Researcher: The target is bis(5'-nucleosyl)-tetraphosphatase (symmetrical) from Bacillota: MNIELYDKIKNLYLKYHKEKTWNHVESVAKEAKKLAIQYHLNIEKCTIAALVHDISAILSPDDMYKYAKELGYQIDPSEEKYHFLLHQRISKEIAYGYFHIEDEDILSAIECHTTLKKEMNDYDKIIFLADKLAWDQGGIPPYYQQLKNAINISLDKGCYWFINYQFETHQLLMPHTWLLEVYEKLKQINEE

The starting minibinder is: MSEKEFKKLIVIAMLLRSGQPSAIRLALSMMASGNDDDIDDDDDDDDDEYYSRSGGYYYLRRR

Computed backbone of the complex, before any changes:
Amino acid sequence: MNIELYDKIKNLYLKYHKEKTWNHVESVAKEAKKLAIQYHLNIEKCTIAALVHDISAILSPDDMYKYAKELGYQIDPSEEKYHFLLHQRISKEIAYGYFHIEDEDILSAIECHTTLKKEMNDYDKIIFLADKLAWDQGGIPPYYQQLKNAINISLDKGCYWFINYQFETHQLLMPHTWLLEVYEKLKQINEE
Amino acid sequence: MSEKEFKKLIVIAMLLRSGQPSAIRLALSMMASGNDDDIDDDDDDDDDEYYSRSGGYYYLRRR
């Protein structure tokens, strides 16, 4: 990975006092690298996507909502109620607009890192899963080994396991439409 | 450049590169006004305390 880009990303988080977020995305990048090796994907793409995926933390949720409306987004009902859910989409806009990241795999993985999306690719799945493995609450997540076991079967099994865990343990305040579409798709595949 | 001014510059860049007419109008307004009511400058990890971004973005947690 280009050291200049790495430092630009890191220094932006630190400039706005997002040390905890920086530590989180750095841990996500380490997990994403492991998954990229395991599943034969581009390590640099996964690393960049992981480091940038939470960069909208420098903005307030209400400002993200204001900008999302001007950006022409169709705001999801979950995003209307919980403005912080726009962080994935606004992080993608900052990646493109400020960092000049134009790689579609990187941008796709950032924009759906919390919810996935129906037409997801393996970069999307890797960043979603790495984000859950390296979770932002410190220490090892209570689901770590069960999630790892599912990921080792396939990326789709990992994604399904975690989304199902979220629904069964009532972790979701309000599911985003993209997440619901992915859950339905993966449920059909997993039952077949 | 102050933290607030630099954040405004990042937002302007994001809005301009989107190519959306409404975003461009907002960006140009932000460039012309010098007014800072378009930018909230105090958000830190406190919002994340209530809504985990990685462990299932709906978690309520303390920082």
């Amino acid at each position: 990975m280009n050291i200049e880009l790495y430092d630009k990303i890191k220094n932006l988080y630190l400039k706005y006092h997002k040390e905890k977020t920086w530590n989180h995305v750095e841990s996500v990048a380490k997990e994403a690298k492991k998954l990229a090796i395991q599943y034969h994907l581009n390590i640099e793409k996964c690393t960049i996507a992981a480091l940038v995926h939470d960069i909208s933390a420098i903005l307030s949720p209400d400002d993200m909502y204001k900008y999302a409306k001007e950006l022409g987004y169709q705001i999801d009902p979950s995003e209307e109620k919980y403005h912080f859910l726009l962080h994935q989409r606004i992080s993608k806009e900052i990646a493109y607009g400020y960092f000049h990241i134009e790689d579609e795999d990187i941008l796709s993985a950032i924009e759906c890192h919390t919810t996935l999306k129906k037409e997801m690719n393996d970069y999307d799945k890797i960043i979603f899963l790495a984000d859950k493995l390296a979770w932002d609450q410190g220490g090892i997540p209570p689901y770590y080994q069960q999630l790892k076991n599912a990921i080792n079967i396939s990326l789709d099994k990992g994604c399904y396991w975690f989304i199902n865990y979220q629904f069964e343990t009532h972790q979701l305040l309000m599911p985003h439409t993209w997440l619901l579409e992915v859950y339905e798709k993966l449920k059909q595949i997993n039952e077949e | 450049m102050s933290e607030k001014e630099f954040k405004k510059l990042i937002v302007i860049a994001m809005l301009l590169r989107s190519g959306q007419p409404s975003a461009i109008r907002l960006a140009l307004s932000m460039m012309a006004s010098g007014n800072d009511d378009d930018i909230d400058d105090d958000d830190d990890d406190d919002d994340d305390e209530y809504y985990s971004r990685s462990g299932g973005y709906y978690y309520l947690r303390r920082r």

Modeller: Every structure and outcome here comes from computer prediction, with nothing measured in a lab.

Researcher: What do E3N, R17S and S52R do to the binder?

Modeller: Together they are predicted to be neutral. Binder Ser17 still touches target Tyr96 but loses arginine's hydrogen bonds to Tyr96 and His100 and its salt bridge with Glu102. Binder Asn3 gains hydrogen bonds to target Lys15, while binder Arg52 loses serine's bond to target Asp136. The pose shifts, and gains may offset losses. The starting design remains the incumbent.

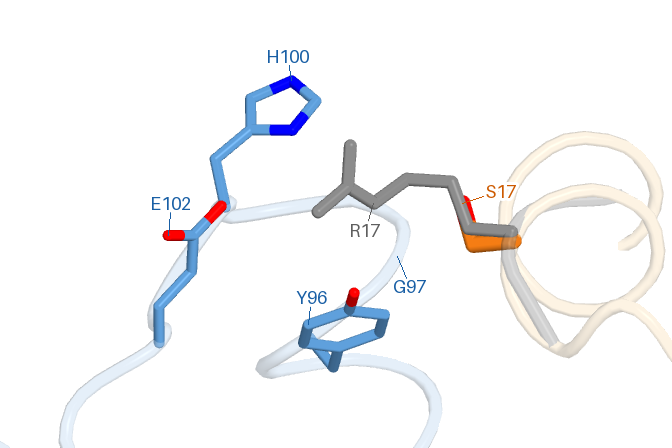
R17S beside target Tyr96, Gly97, His100 and Glu102, with the old side chain gray, the new one orange and target residues blue. Throughout, dashed lines are the polar contacts of just the one model drawn; the text follows the consensus of the predictions, so the two can differ.

Researcher: How about Q20K, D42A and D44S?

Modeller: Predicted affinity is higher, so this becomes the incumbent. Neither loop aspartate had a steady contact. Now binder Ala42 lies against target Ile58 and Leu59, and binder Ser44 grazes target Lys18. Binder Lys20 keeps glutamine's contact with target Leu71. Shedding charge may let the acidic loop settle on a hydrophobic patch, though no edit is isolated.

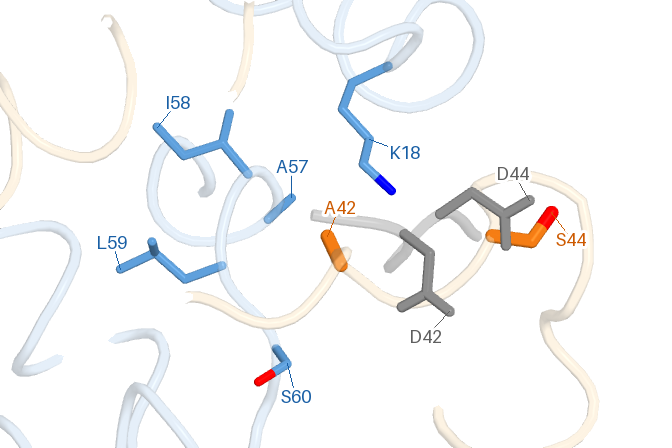
D42A and D44S near target Lys18, Ile58 and Leu59, with the old binder laid onto the new pose.

Researcher: And K7F, K20R and L60I?

Modeller: Predicted affinity is far lower. In the binder's first helix, Phe7 packs against target Tyr16, Ile58 and Leu59, without lysine's hydrogen bond to the Ile58 backbone. Binder Arg20 adds a bond to target Leu71's backbone, and binder Ile60 makes no steady contact. Elsewhere, binder Met14 leaves target Ile94 and binder Ser22 stops packing against target Glu70. Extra bulk may unseat the helices, but the culprit is uncertain.

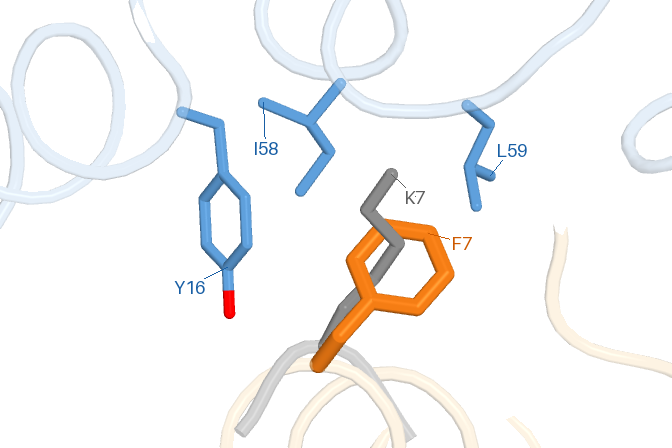
K7F beside target Tyr16, Ile58 and Leu59.

Researcher: What happens with A13N and L26W?

Modeller: They are predicted to diminish binding. Binder Asn13 only brushes target Gly97, as alanine did. In the second helix, binder Trp26 meets the same target residues as leucine: Lys66, Tyr67 and Glu70. Nearby binder Ser22 loses its packing against target Glu70, perhaps displaced by the large ring.

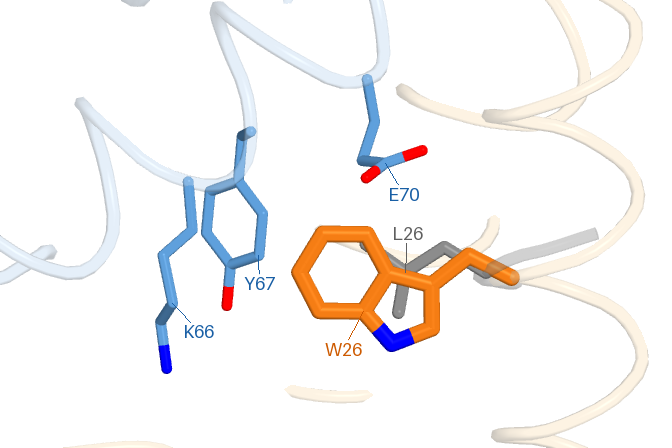
L26W beside target Lys66, Tyr67 and Glu70.

Researcher: What about D41N and D43A?

Modeller: Predicted affinity is about the same. Binder residue 41 stays marginal beside target Ser60. Binder Ala43 loses contact with target Pro61 but retains the hydrogen bond to Lys18, which uses the binder's backbone and needs no aspartate. The incumbent stays.

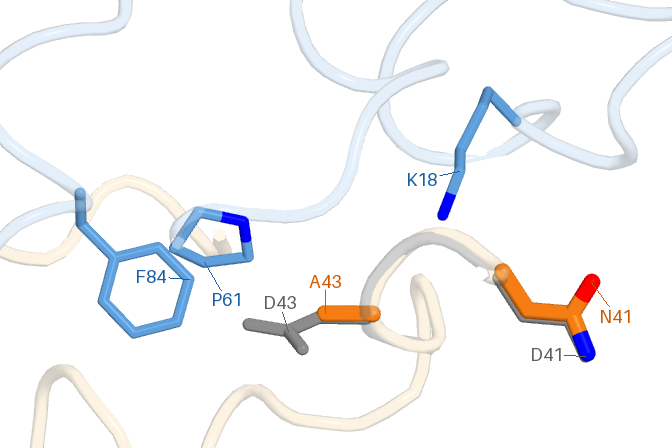
D43A and D41N with target Lys18, Pro61 and Phe84.

Researcher: Do D40S, Y51F and L60P matter?

Modeller: The set is predicted to be neutral and is not kept. Binder Ser40 preserves the backbone hydrogen bond to target Asp63 while removing a like-charge pairing. Binder Phe51 extends its packing from target Phe84 to Tyr82 and Leu173, and binder Pro60 also meets target Leu173. Lost hydrogen bonds from binder Ser54 may cancel these gains.

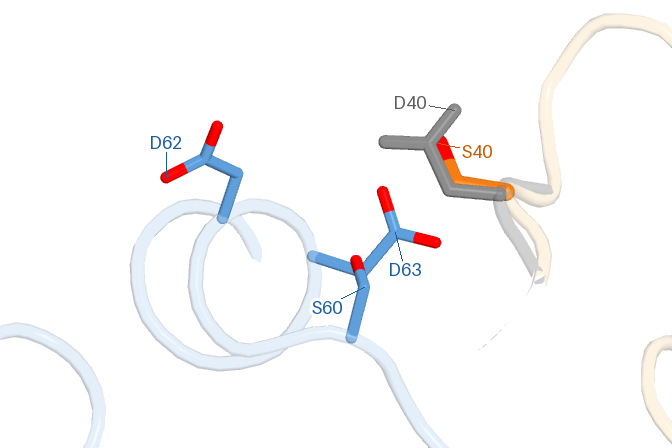
D40S beside target Ser60, Asp62 and Asp63.

Researcher: How do K20L and A23G fare?

Modeller: They are predicted to be deleterious. Binder Leu20 still rests on target Leu71. Binder Gly23 keeps the backbone bond to target Glu70 but lacks the methyl group that touched Leu71. That gap, and glycine's tendency to loosen helices, could explain the drop, although the edits are not separated.

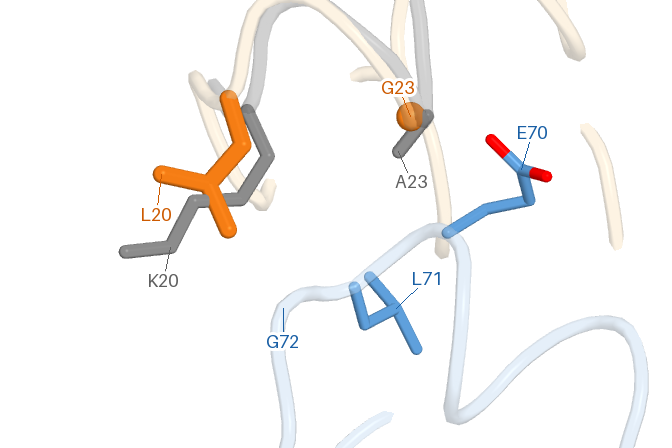
K20L and A23G beside target Glu70, Leu71 and Gly72.

Researcher: And K7P, S22V and D43G?

Modeller: These are predicted to diminish binding sharply. Binder Pro7 touches target Tyr16, Ile58 and Leu59 but loses lysine's hydrogen bonds. Proline has no backbone NH and may distort the helix, as nearby binder Glu3 also lets go of target Tyr16. Binder Val22 loses serine's bond to target Glu70's backbone, while binder Gly43 still holds target Lys18 but leaves Pro61. Both helices are disturbed, so the blame may be shared.

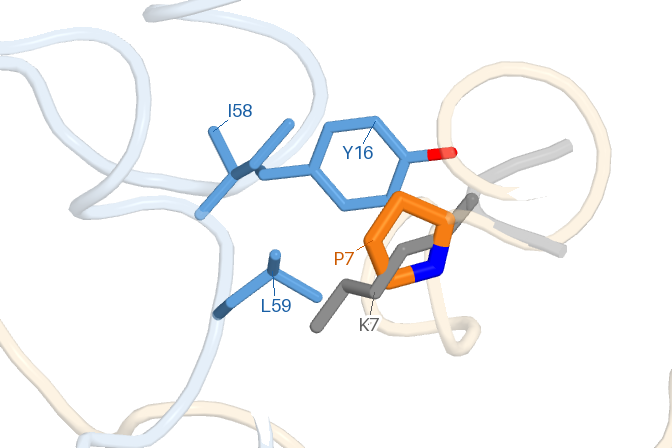
K7P beside target Tyr16, Ile58 and Leu59.

Researcher: What about L26M with Y51F and L60P?

Modeller: The predicted effect is neutral, leaving the incumbent in place. Flexible binder Met26 reproduces leucine's packing against target Lys66, Tyr67 and Glu70. Binder Phe51 stays on target Phe84. Binder Pro60 has no steady contact this time, so its earlier one looks unreliable.

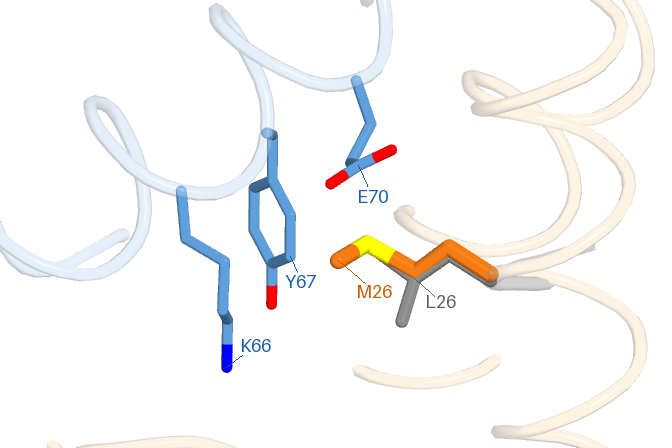
L26M beside target Lys66, Tyr67 and Glu70.

Researcher: What comes of D40S, S52D and Y57M?

Modeller: Predicted affinity hardly moves, and they are not kept. Binder Ser40 again holds target Asp63 through its backbone. Binder Asp52 swaps a hydrogen bond with target Asp136 for one with Gln137, and sits near Asp136's like charge. Binder Met57 loses tyrosine's packing on target Leu85, while binder Arg53 gains a salt bridge with target Asp136. The tail seems able to trade contacts.

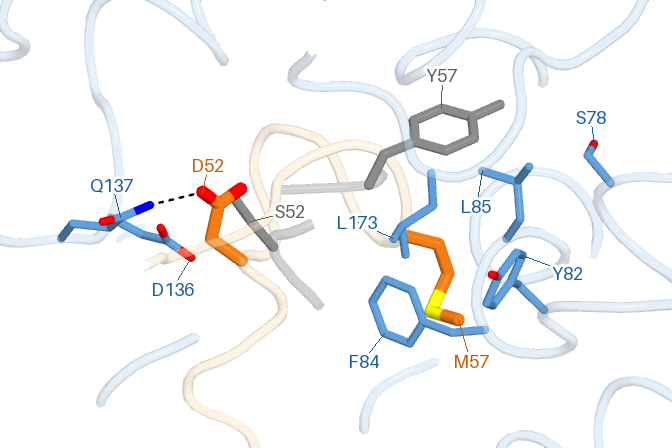
Y57M and S52D with target Phe84, Leu85, Asp136 and Gln137.

Researcher: And M14K, R17Q and Y58I?

Modeller: They are predicted to be strongly deleterious, and the model cannot place the binder with confidence. In the incumbent, binder Met14 nestles among target Tyr67, Glu93 and Ile94, binder Arg17 pairs with target Glu102, and binder Tyr58 touches target Gln171. Since R17S was tolerated in another combination, putting a charge in methionine's largely hydrophobic site is a plausible cause, but unproven.

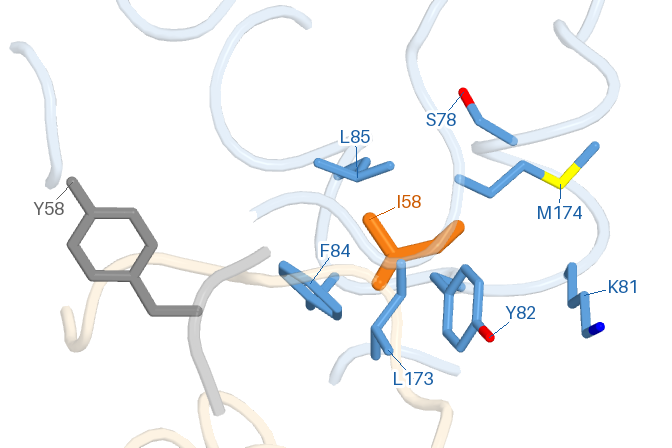
Y58I near target Phe84, Leu85 and Leu173, with the variant laid onto the earlier design's pose.

Researcher: How about D40E, D43E and Y58F?

Modeller: They are predicted to be neutral, so the incumbent stands. Binder Glu40 gains a hydrogen bond to target Ser60 but lies near both Asp62 and Asp63, where repulsion may offset it. Binder Glu43 retains aspartate's contacts with target Lys18 and Pro61. Binder Phe58 moves from target Gln171 to Leu85.

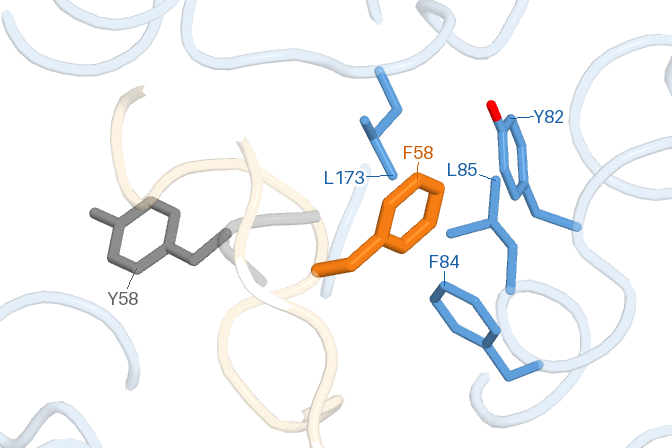
Y58F near target Tyr82, Phe84, Leu85 and Leu173, with the old binder laid onto the new pose.

Researcher: What do E3D and Y57Q do?

Modeller: Predicted affinity is essentially unchanged, and neither is carried forward. Binder Asp3 keeps its hold on target Tyr16 and trades a hydrogen bond with His17 for a salt bridge with Lys15. Binder Gln57 stays on target Leu85 and adds Thr114, Thr115 and Leu172. More contacts need not mean a better design.

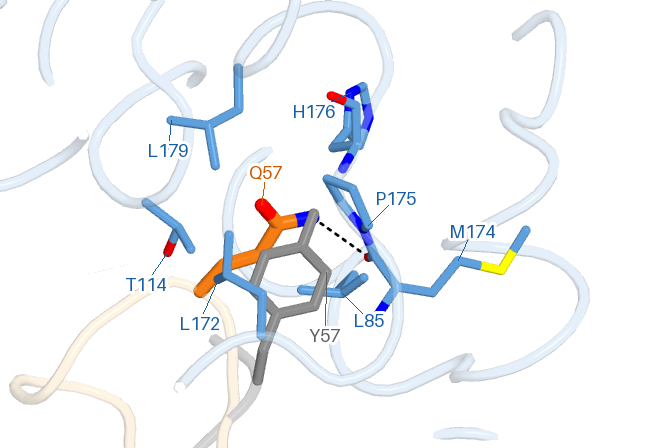
Y57Q near target Leu85, Thr114 and Leu172, with the old binder laid onto the new pose.

Researcher: And L26I, Y58F and R61L?

Modeller: Predicted affinity is lower. Binder Ile26 keeps target Glu70 but loses Lys66 and Tyr67, and binder Met14, Lys20 and Ser22 also lose packing. Binder Phe58 shifts to target Phe84 and Thr114, while binder residue 61 still has no steady partner. Y58F was tolerated before, which suggests that isoleucine, branched close to the backbone, fits poorly.

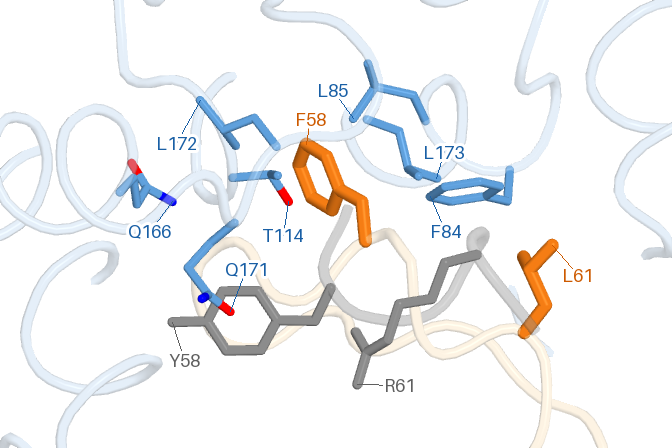
Y58F and R61L with target Phe84, Thr114 and Gln171.

Researcher: What about K7L and D43P?

Modeller: The pair is predicted to boost binding and becomes the incumbent. Binder Leu7 gives up lysine's hydrogen bond to target Ile58 but packs against Tyr16, Ile58 and Leu59. Binder Pro43 keeps the backbone bond to target Lys18 and moves from Pro61 onto Ile58, Leu59 and Ser60. Both cover the same hydrophobic patch, so neither gets sole credit. Phenylalanine and proline at binder position 7 reached it too, in much poorer designs, so leucine's moderate size and helix preference may matter.

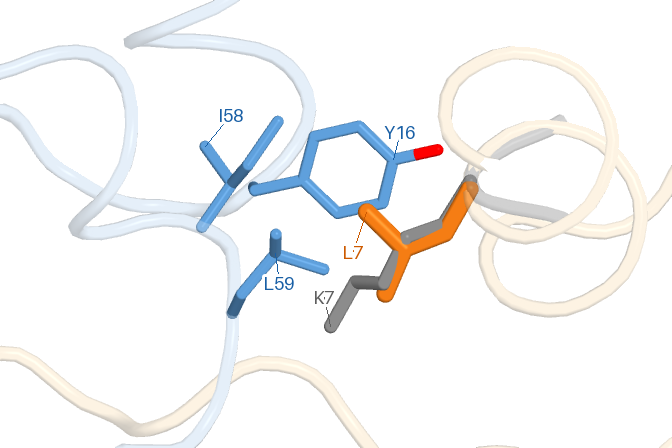
K7L beside target Tyr16, Ile58 and Leu59.

Researcher: How do A13E and D40S fare?

Modeller: They are predicted to be neutral, and the incumbent stays. Binder Glu13 reaches target Tyr98 and hydrogen-bonds to His100, beyond alanine's range. Binder Ser40 sheds the like charge and bonds to target Asp63, but loses Ser60. The contacts don't explain why nothing is gained overall.

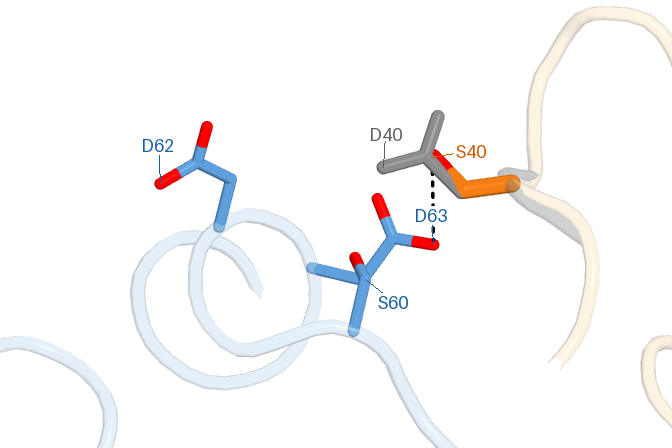
D40S beside target Ser60, Asp62 and Asp63.

Researcher: Which design is best overall?

Modeller: The one carrying K7L, Q20K, D42A, D43P and D44S, with a confidently modelled interface and higher predicted affinity than the start: MSEKEFLKLIVIAMLLRSGKPSAIRLALSMMASGNDDDIDDAPSDDDDEYYSRSGGYYYLRRR

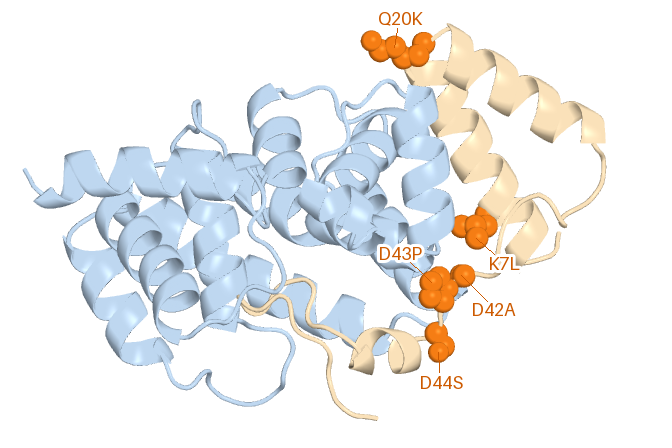
The final complex, with the target pale blue, the binder pale orange and side chains that differ from the start as orange spheres.

Researcher: What does this target want from a binder?

Modeller: The predictions favor hydrophobic cover of target Tyr16, Ile58 and Leu59 by binder Leu7, Ala42 and Pro43, with fewer acidic side chains in that loop. Binder Phe6, Ile10, Val11, Met14 and Leu15 form a nonpolar face against target Tyr16, Tyr67, Leu71, Ile94 and Tyr98. Beside target Glu70 and Leu71, the favored binder residues are hydrogen-bonding Ser22, small Ala23, and leucine or methionine at 26. Binder positions 3, 17, 40 and much of the tail appear more forgiving.

Because edits came in groups, the warnings are inferences. On the binder, avoid charge at 14, proline or an aromatic ring at 7, valine at 22, glycine at 23, and tryptophan or isoleucine at 26.